The target is a DUF982 domain-containing protein from Hyphomicrobiales.

Target sequence: MGRRFDLKHQDRALKVCVLAVDEAWEFWLCEQGRQLALGARLMIDDAVKAWRAGTEDPFGAACRAIHERLIRGEIVLPDAGDRPLCPE

Starting minibinder sequence: NLSPADKRGKAKMEFILRIVKQLIRVVKKKLRKAKKKGESKEKQKRYKKLLKQLEKMEKEVKEKLKNGQYDNSEDIFEELMEVLEGVFNA

Structure prediction before any mutation:
């Protein structure tokens, strides 16, 4: 089970759901348990490099970066509708 | 309330745990593929040894997080870095 990070955007209650996939984590923007968009992919090597470079929480940093892109309108959010359910 | 040092130690242990859990998944997949392809017994033994080490680390880190014990996080992180190199350079 991946960690979830709650955020609100334009009156939508969103979560960033973190899924372990191969040698990475995928950060999915979700609404009501349904995947809307892939926000980021963090490789193991990149997470370790970030931590060694002084990033205290590479996973939190990824979530904050997704939130900032969302605020700037750089991520397209479809309606939840019949979008796929987030695993677990 | 946690002290600043305890907050840093906890964050480090949580980061270590996430990496250990993902490496366990990676090594299990590598071992499964190695068995399927008939790779050398020496290579398969190296993956099995790494997996045992990672599973031991996972148990230790989980217990330390449960008990609020963060004082050896640097030692565990150094061990994790050695394992990480072994997984991707094996």
């Amino acid at each position: 089970m991946g960690r979830r990070f709650d955020l609100k955007h334009q009156d939508r209650a969103l979560k960033v759901c973190v899924l372990a996939v191969d040698e990475a984590w995928e950060f999915w923007l979700c609404e009501q348990g349904r995947q809307l968009a892939l926000g980021a992919r963090l490789m193991i090597d990149d997470a370790v490099k970030a931590w060694r470079a002084g990033t205290e929480d590479p996973f939190g940093a990824a979530c904050r970066a997704i939130h900032e892109r969302l605020i700037r309108g750089e991520i397209v959010l479809p309606d939840a509708g019949d979008r796929p359910l987030c695993p677990e | 309330n946690l002290s600043p040092a305890d907050k840093r130690g906890k964050a480090k242990m949580e980061f270590i745990l996430r990496i250990v859990k993902q490496l366990i998944r990676v090594v299990k997949k590598k071992l499964r593929k190695a068995k399927k392809k008939g790779e050398s017994k020496e290579k398969q033994k190296r993956y099995k040894k790494l997996l045992k080490q990672l599973e031991k680390m996972e148990k230790e880190v989980k217990e330390k997080l449960k008990n609020g014990q963060y004082d050896n996080s640097e030692d565990i992180f150094e061990e994790l870095m050695e394992v990480l190199e072994g997984v991707f350079n094996a």

Nothing here was measured: every structure and every effect on binding is a computed prediction.

The first variant was R18S/Q22N/R32K/N89A. In the binder's first helix, R18 lay against target F59 and the like-charged R3, while Q22 touched target A20, W25 and I44 and hydrogen-bonded to the backbone at D22 and A24. Binder R32 and N89 made no lasting contact. The set was predicted to be neutral, and the starting design remained the current lead. S18 kept only F59, and N22 kept W25, I44 and the A24 bond. Relief from charge repulsion may have offset the lost contacts.

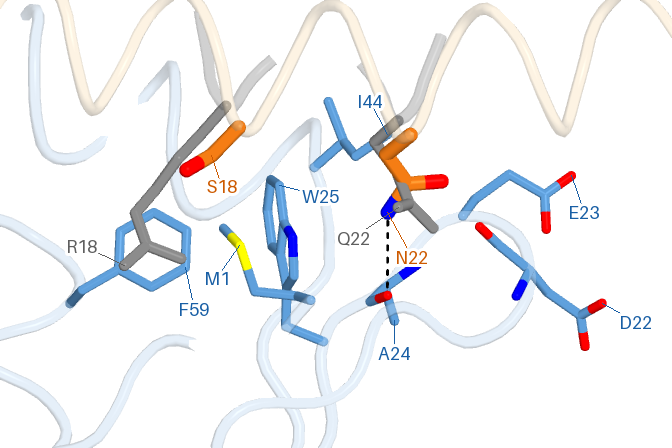
Q22N and R18S near target A24, W25, I44 and F59, with old side chains gray, new ones orange and target residues blue. Only one of the repeated predictions is pictured each time, with dashes for its possible hydrogen bonds; only those that persist from model to model count as bonds in the text.

F15E/R25K/F77L altered both contacting helices. Binder F15 sat among target A47, V48, W51, P58 and F59, R25 touched target A20, and F77, in the third helix, lay on target W51. The calculation strongly disfavored this variant and found no reliable pose. F15E is the likeliest cause, since burying a carboxylate among nonpolar side chains costs it its hydration.

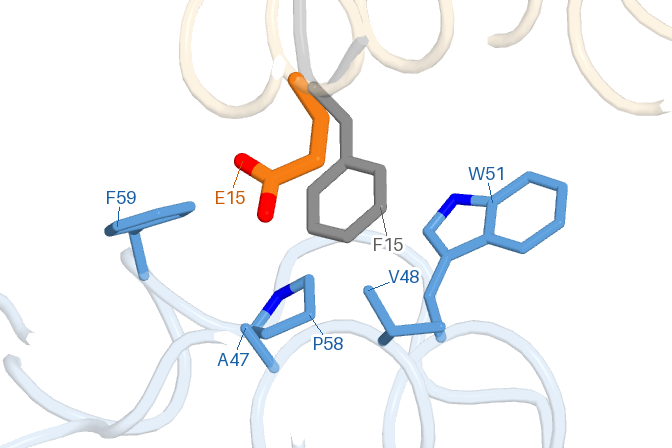
F15E overlaid on the lead's pose, among target A47, V48, W51, P58 and F59.

R25A/F88L changed the binder arginine beside target A20 and the third-helix ring resting on target E23 and I44. It was predicted to be very harmful, leaving the binder's placement uncertain. Trimming both side chains may have removed too much support from this end of the interface.

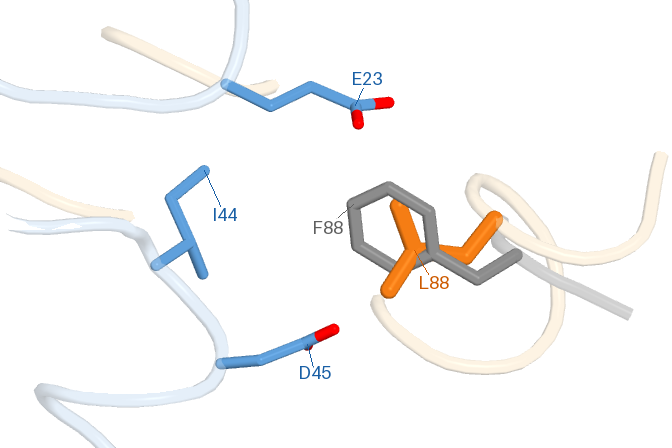
F88L beside target E23, I44 and D45.

R8Q/F88I replaced the same ring, along with a binder arginine that only grazed target E56. This pair was disfavored by the calculation. Q8 still grazed E56, and I88 hardly reached target D45. Binder L23 picked up target I44, but apparently did not make up for the lost packing.

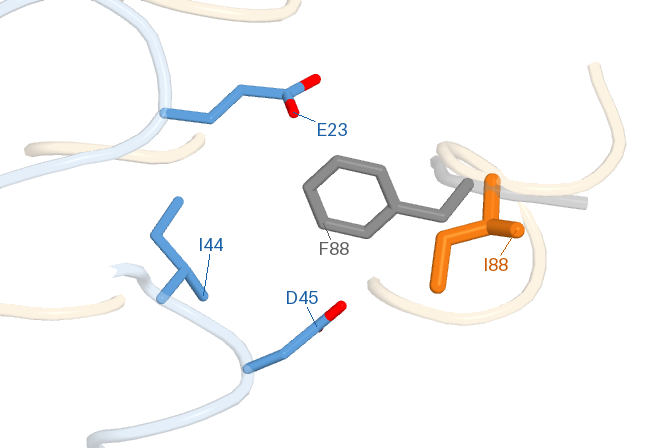
F88I beside target E23, I44 and D45.

Next came R18Q/Q22I/M81K/F88R. Binder R18 had touched target R3 and F59, Q22 had bonded to the target backbone, M81 had covered target V48 and R52, and F88 had met target E23 and I44. The predicted effect was deleterious. Q18 lay on target W25 and F59, and R88 formed salt bridges with target E23 and D45. However, I22 could not make the backbone bonds, and K81 left V48 while placing a positive charge near R52. Those costs probably outweighed the new ion pairs.

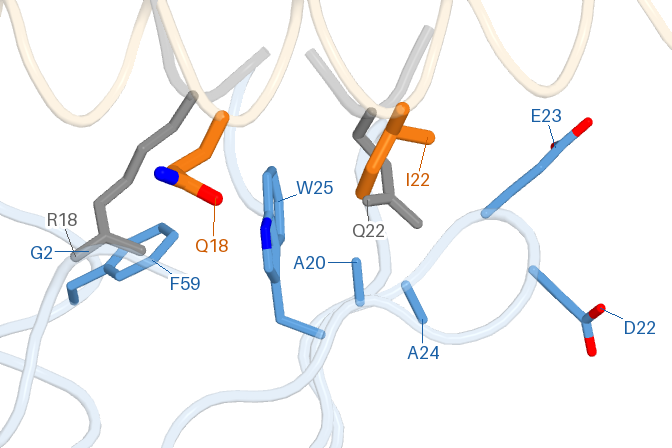
Q22I and R18Q near target A20, D22, A24, W25 and F59.

In I19Y/R25Y/K29R/F88L, the replaced binder residues had contacted target W25 (I19), A20 (R25), D22 (K29, by a salt bridge), and E23 and I44 (F88). The variant was predicted to be severely deleterious, and no dependable complex emerged. Tyrosine may be too bulky for position 19, though the other mutations could have contributed.

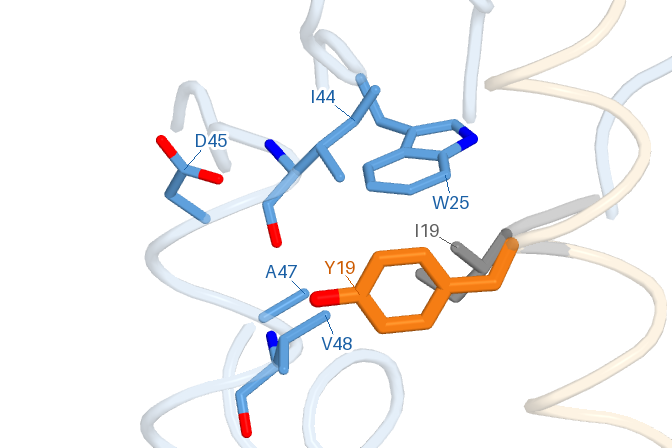
I19Y overlaid on the lead's pose, near target W25, I44 and V48.

R8I/K12F/F15I/F77L centered on target W51, which binder K12, F15 and F77 all touched; R8 skimmed target E56. The calculation heavily disfavored it and could not place the binder with confidence. Although every replacement was hydrophobic, the tryptophan's surroundings were reshaped, suggesting that this patch needs a matching shape as well as nonpolar surface.

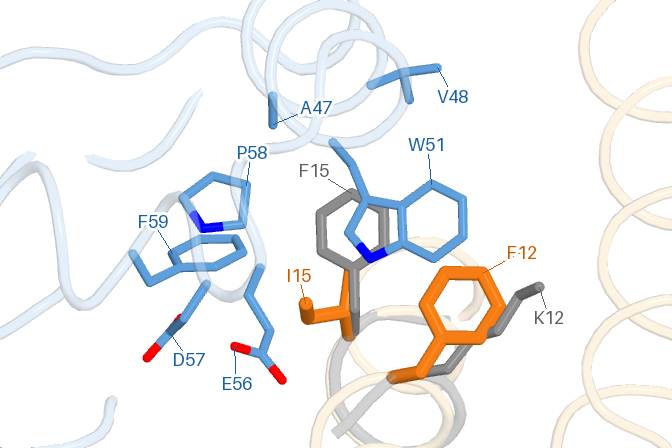
F15I and K12F overlaid on the lead's pose, near target V48, W51, E56 and F59.

R18A/F88L shortened the binder side chains facing target R3 and F59 and target E23 and I44, respectively. The pair was predicted to be harmful. A18 touched target M1 and F59 and binder R8 settled on target E56, but L88 only brushed E23 and D45, so thinner packing there may explain the result. The loss was smaller than with R25A/F88L, hinting that R25 mattered more than R18.

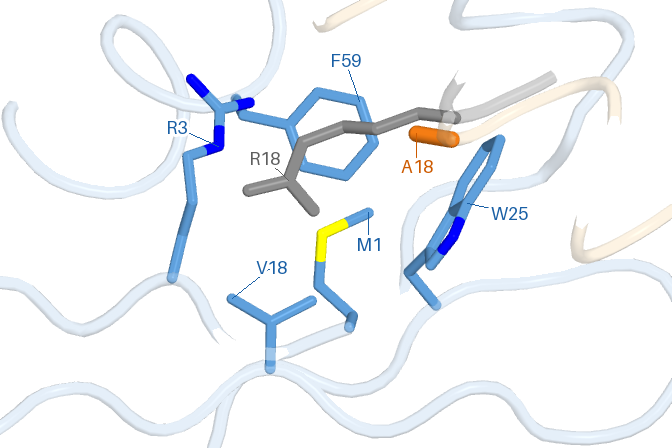
R18A near target M1, R3, W25 and F59.

F77M/M81T/F88L lay wholly in the binder's third helix, where F77 touched target W51, M81 touched V48 and R52, and F88 touched E23 and I44. It was predicted to be beneficial and became the current lead. M77 spread across target V48, W51 and R52, T81 hydrogen-bonded to R52, and L88 rested on D45. Binder I19 gained target I44 and V48, although Q22 lost its A24 bond and R25 left A20. Flexible methionine and a smaller neighbor may have let the helices sit more snugly. F88L had appeared only in disfavored variants until then, so its effect seems to depend on context.

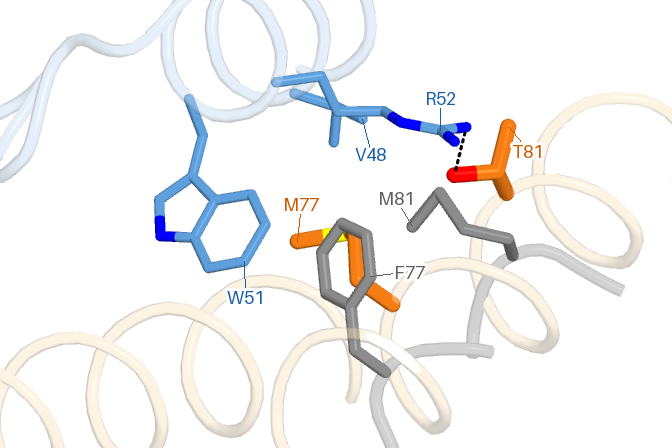
F77M and M81T against target V48, W51 and R52.

R18V/Q22N was made on that new lead. Binder R18 lay against target R3, W25 and F59, and Q22 touched target A20, W25 and I44 while bonding to the D22 backbone. The calculation favored the pair, and it was carried forward. V18 packed on target M1, W25 and F59 without the repulsion from R3, and N22 restored the A24 backbone bond. Binder K12 gained a hydrogen bond to target W51, I16 reached the same tryptophan, and R25 returned to A20, while I19 lost W25 and I44. Both charge relief and better seating plausibly helped.

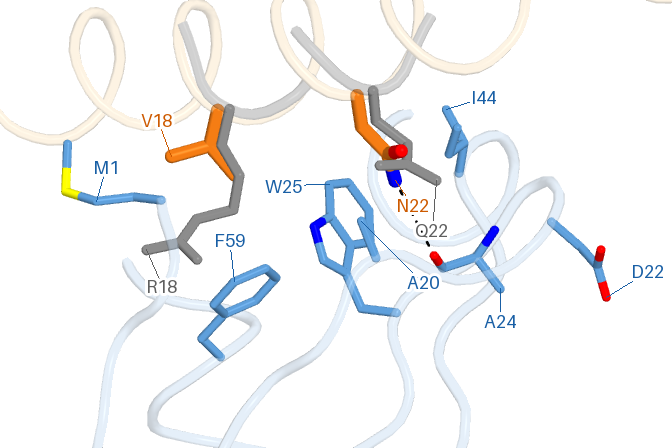
Q22N and R18V near target M1, A24, W25, I44 and F59.

V18F/I19Y/S73M changed binder residues touching target M1, W25 and F59 (V18), V48 (I19) and W51 (S73). A large deleterious effect was predicted, with no credible pose. All three side chains grew, and this second loss involving I19Y again suggested crowding.

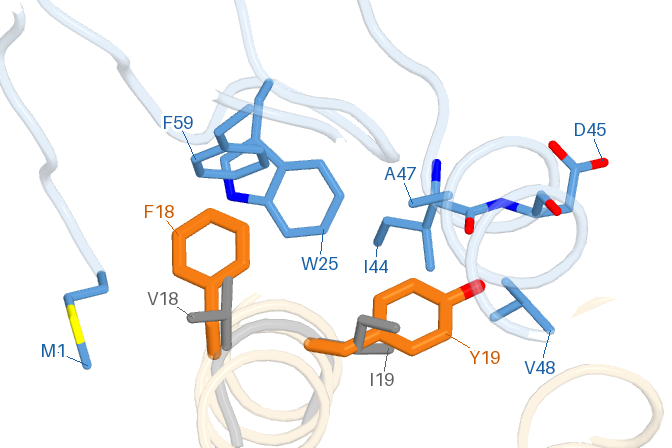
V18F and I19Y overlaid on the lead's pose, near target W25, V48 and F59.

The next variant was K12L/V18A/S40P/T81V. Binder K12 packed on and bonded to target W51, V18 met target M1, W25 and F59, S40 lay in a loop without steady contact, and T81 by then only skimmed target V48 and R52. The mutations were predicted to be harmless, but did not displace the lead. L12 kept the W51 packing without the bond, A18 kept only F59, and V81 remained marginal. Binder I19 traded V48 for W25 and I44, so gains and losses may have canceled.

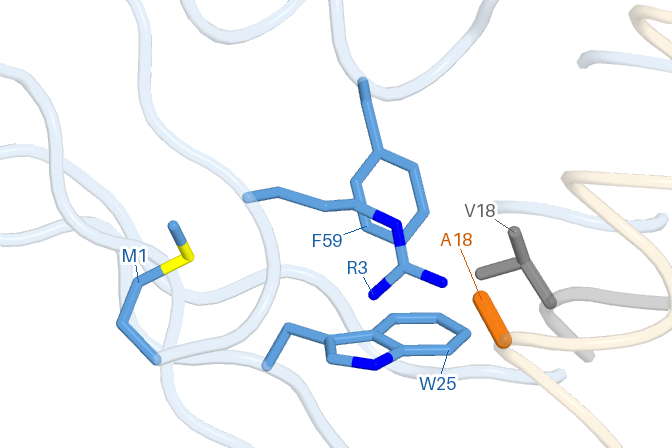
V18A near target M1, R3, W25 and F59.

R8K/K21E involved binder R8, which lay on target E56, and K21, which had no regular partner. The prediction was neutral, and the lead stood. K8 preserved both the positive charge and the E56 contact, while E21 stayed clear of the target, which probably explains the tolerance.

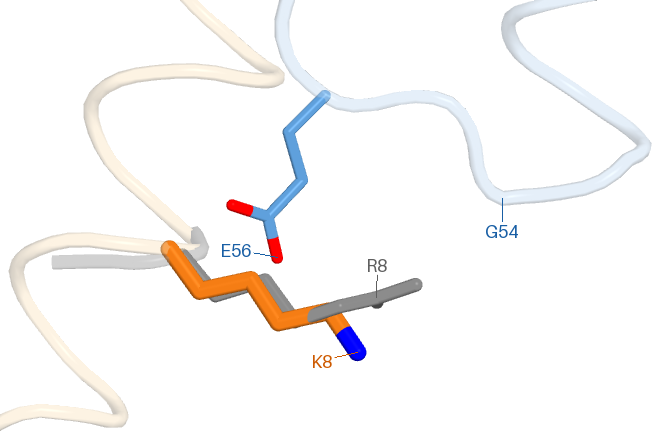
R8K beside target G54 and E56.

In A11N/L23M/V26N/M77W, binder A11 had grazed target E56, L23 had touched I44, V26 had touched E23, and M77 had covered V48 and W51. This variant was strongly disfavored, and its binding mode was unresolved. A rigid tryptophan may not fit where methionine did, and two small nonpolar residues also became polar.

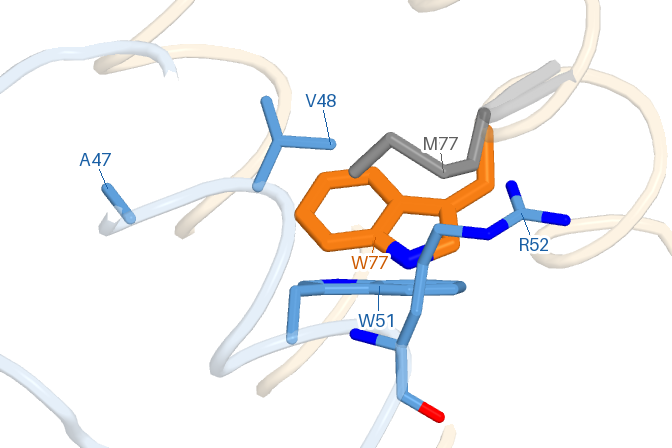
M77W overlaid on the lead's pose, near target V48, W51 and R52.

V18S/T81V replaced the binder valine on target M1, W25 and F59 and the threonine bordering target V48 and R52. It was predicted to be deleterious. S18 kept M1 and F59, and V81 lay on R52. Binder I19 gained W25, but target W51 lost its bond with binder K12 and its packing with I16 and S73. That loosening may account for the loss, though the contacts do not show which mutation caused it.

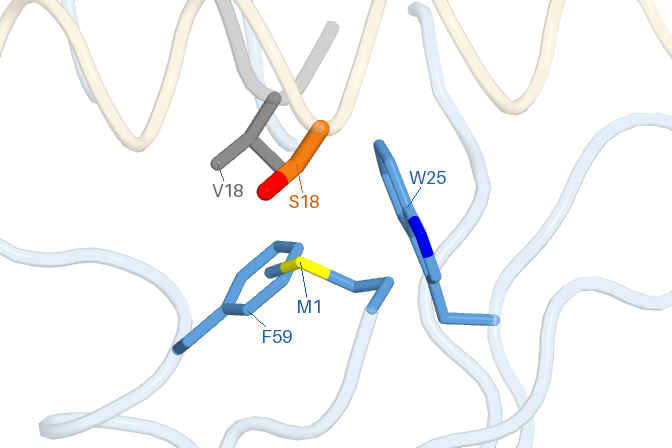
V18S near target M1, W25 and F59.

V26T/E74F altered binder residues resting on target E23 and W51, respectively. The calculation found it very harmful, and the pose shifted. F74 now lay on target A20 and V21, T26 just reached target E56, and binder R25 and L84 lost their hold on the target's D22 backbone and on D45 and V48, respectively. The added aromatic ring may have encouraged a competing, poorer arrangement.

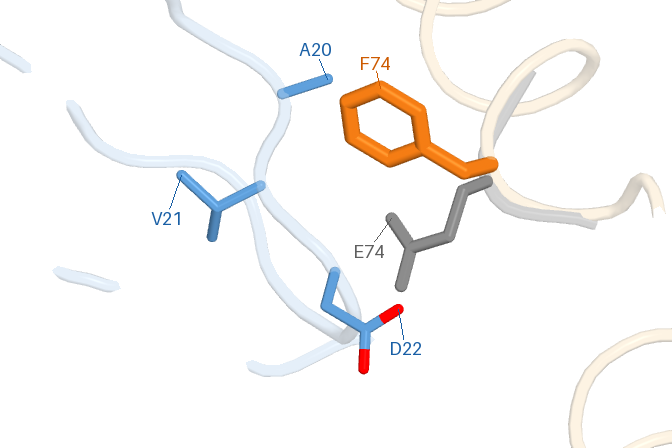
E74F near target A20, V21 and D22, with the old binder laid onto the new pose.

V18I/S73Y/L84F changed binder V18 on target M1, W25 and F59, S73 on target W51, and L84 on target I44, D45 and V48. The predicted harm was large, and the binder found no settled position. Each side chain gained bulk, and a ring at 84 may have been especially hard to fit against the target helix.

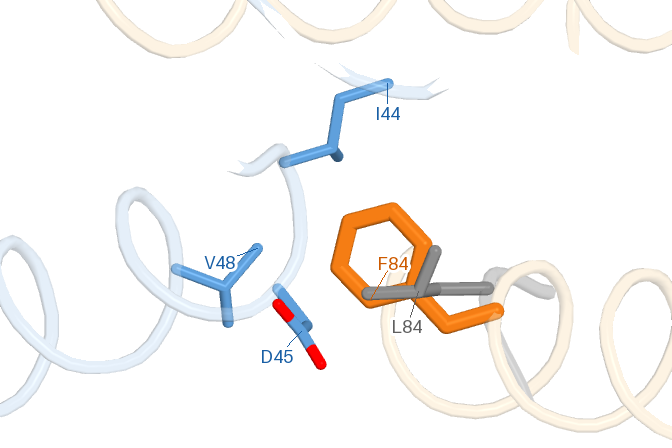
L84F overlaid on the lead's pose, near target I44, D45 and V48.

K30R/E74N/M77I replaced a binder lysine salt-bridged to target E23, a glutamate on target W51, and the methionine spanning target V48 and W51. The calculation disfavored it sharply and gave no trustworthy pose. Branched isoleucine may lack methionine's reach and flexibility, though its effect was not isolated.

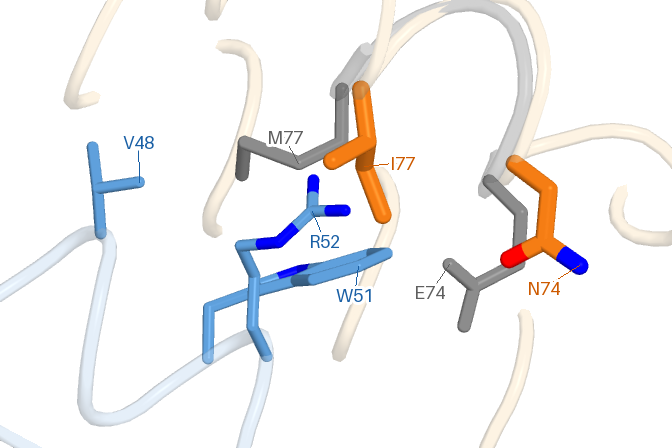
M77I and E74N overlaid on the lead's pose, near target V48, W51 and R52.

In V18S/I19V/S73R/E85D, binder V18 had touched target M1, W25 and F59, I19 had touched V48, S73 had touched W51, and E85 had no steady partner. The set was predicted to be helpful and became the current lead. S18 kept only F59, V19 bridged W25 and V48, R73 lay on W51, and D85 stayed free. Binder K12 added a bond to the target W51 backbone, F15 gained V48, and L88 gained D45. Smaller residues at 18 and 19 may have allowed a closer approach, but V18S had also appeared in a disfavored variant, so the credit belongs to the combination.

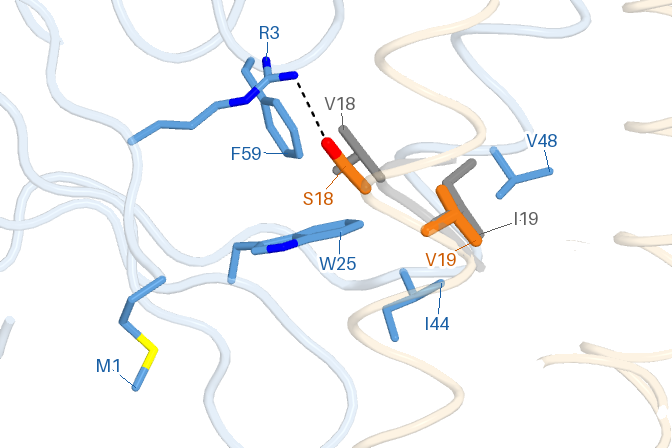
V18S and I19V near target W25, I44, V48 and F59.

That design was the best overall, with a confidently modelled interface and far better predicted binding than the start. It carried R18S, I19V, Q22N, S73R, F77M, M81T, E85D and F88L.

Final sequence: NLSPADKRGKAKMEFILSVVKNLIRVVKKKLRKAKKKGESKEKQKRYKKLLKQLEKMEKEVKEKLKNGQYDNREDIMEELTEVLDGVLNA

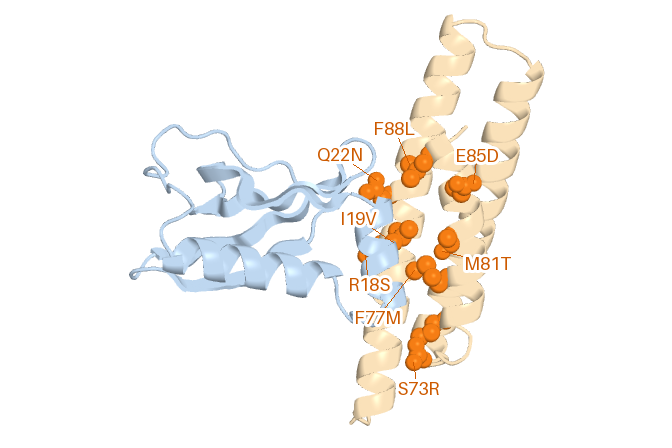
The final complex, with the target pale blue, the binder pale orange and side chains that differ from the start as orange spheres.

For this target, the predictions favor close coverage of the nonpolar patch around its V48, W51 and F59. Binder F15 sits at the center, with flexible M77 alongside and K12, I16, R73 and E74 surrounding target W51. Compact side chains suit binder positions 18 and 19, with the latter nonpolar, and leucine at 84 fits against target I44, D45 and V48.

Toward the edges, the predictions favor hydrogen bonds to the target backbone from binder N22 and R25, a bond from T81 to target R52, and a salt bridge from K30 to target E23. Leucine at 88 was favored only alongside M77 and T81.

The calculations argue against replacing binder F15 or R25, putting positive charge at 81 beside target R52, or introducing aromatic rings at 18, 19, 73, 74 or 84. Because every variant combined mutations, these preferences for single positions remain inferences.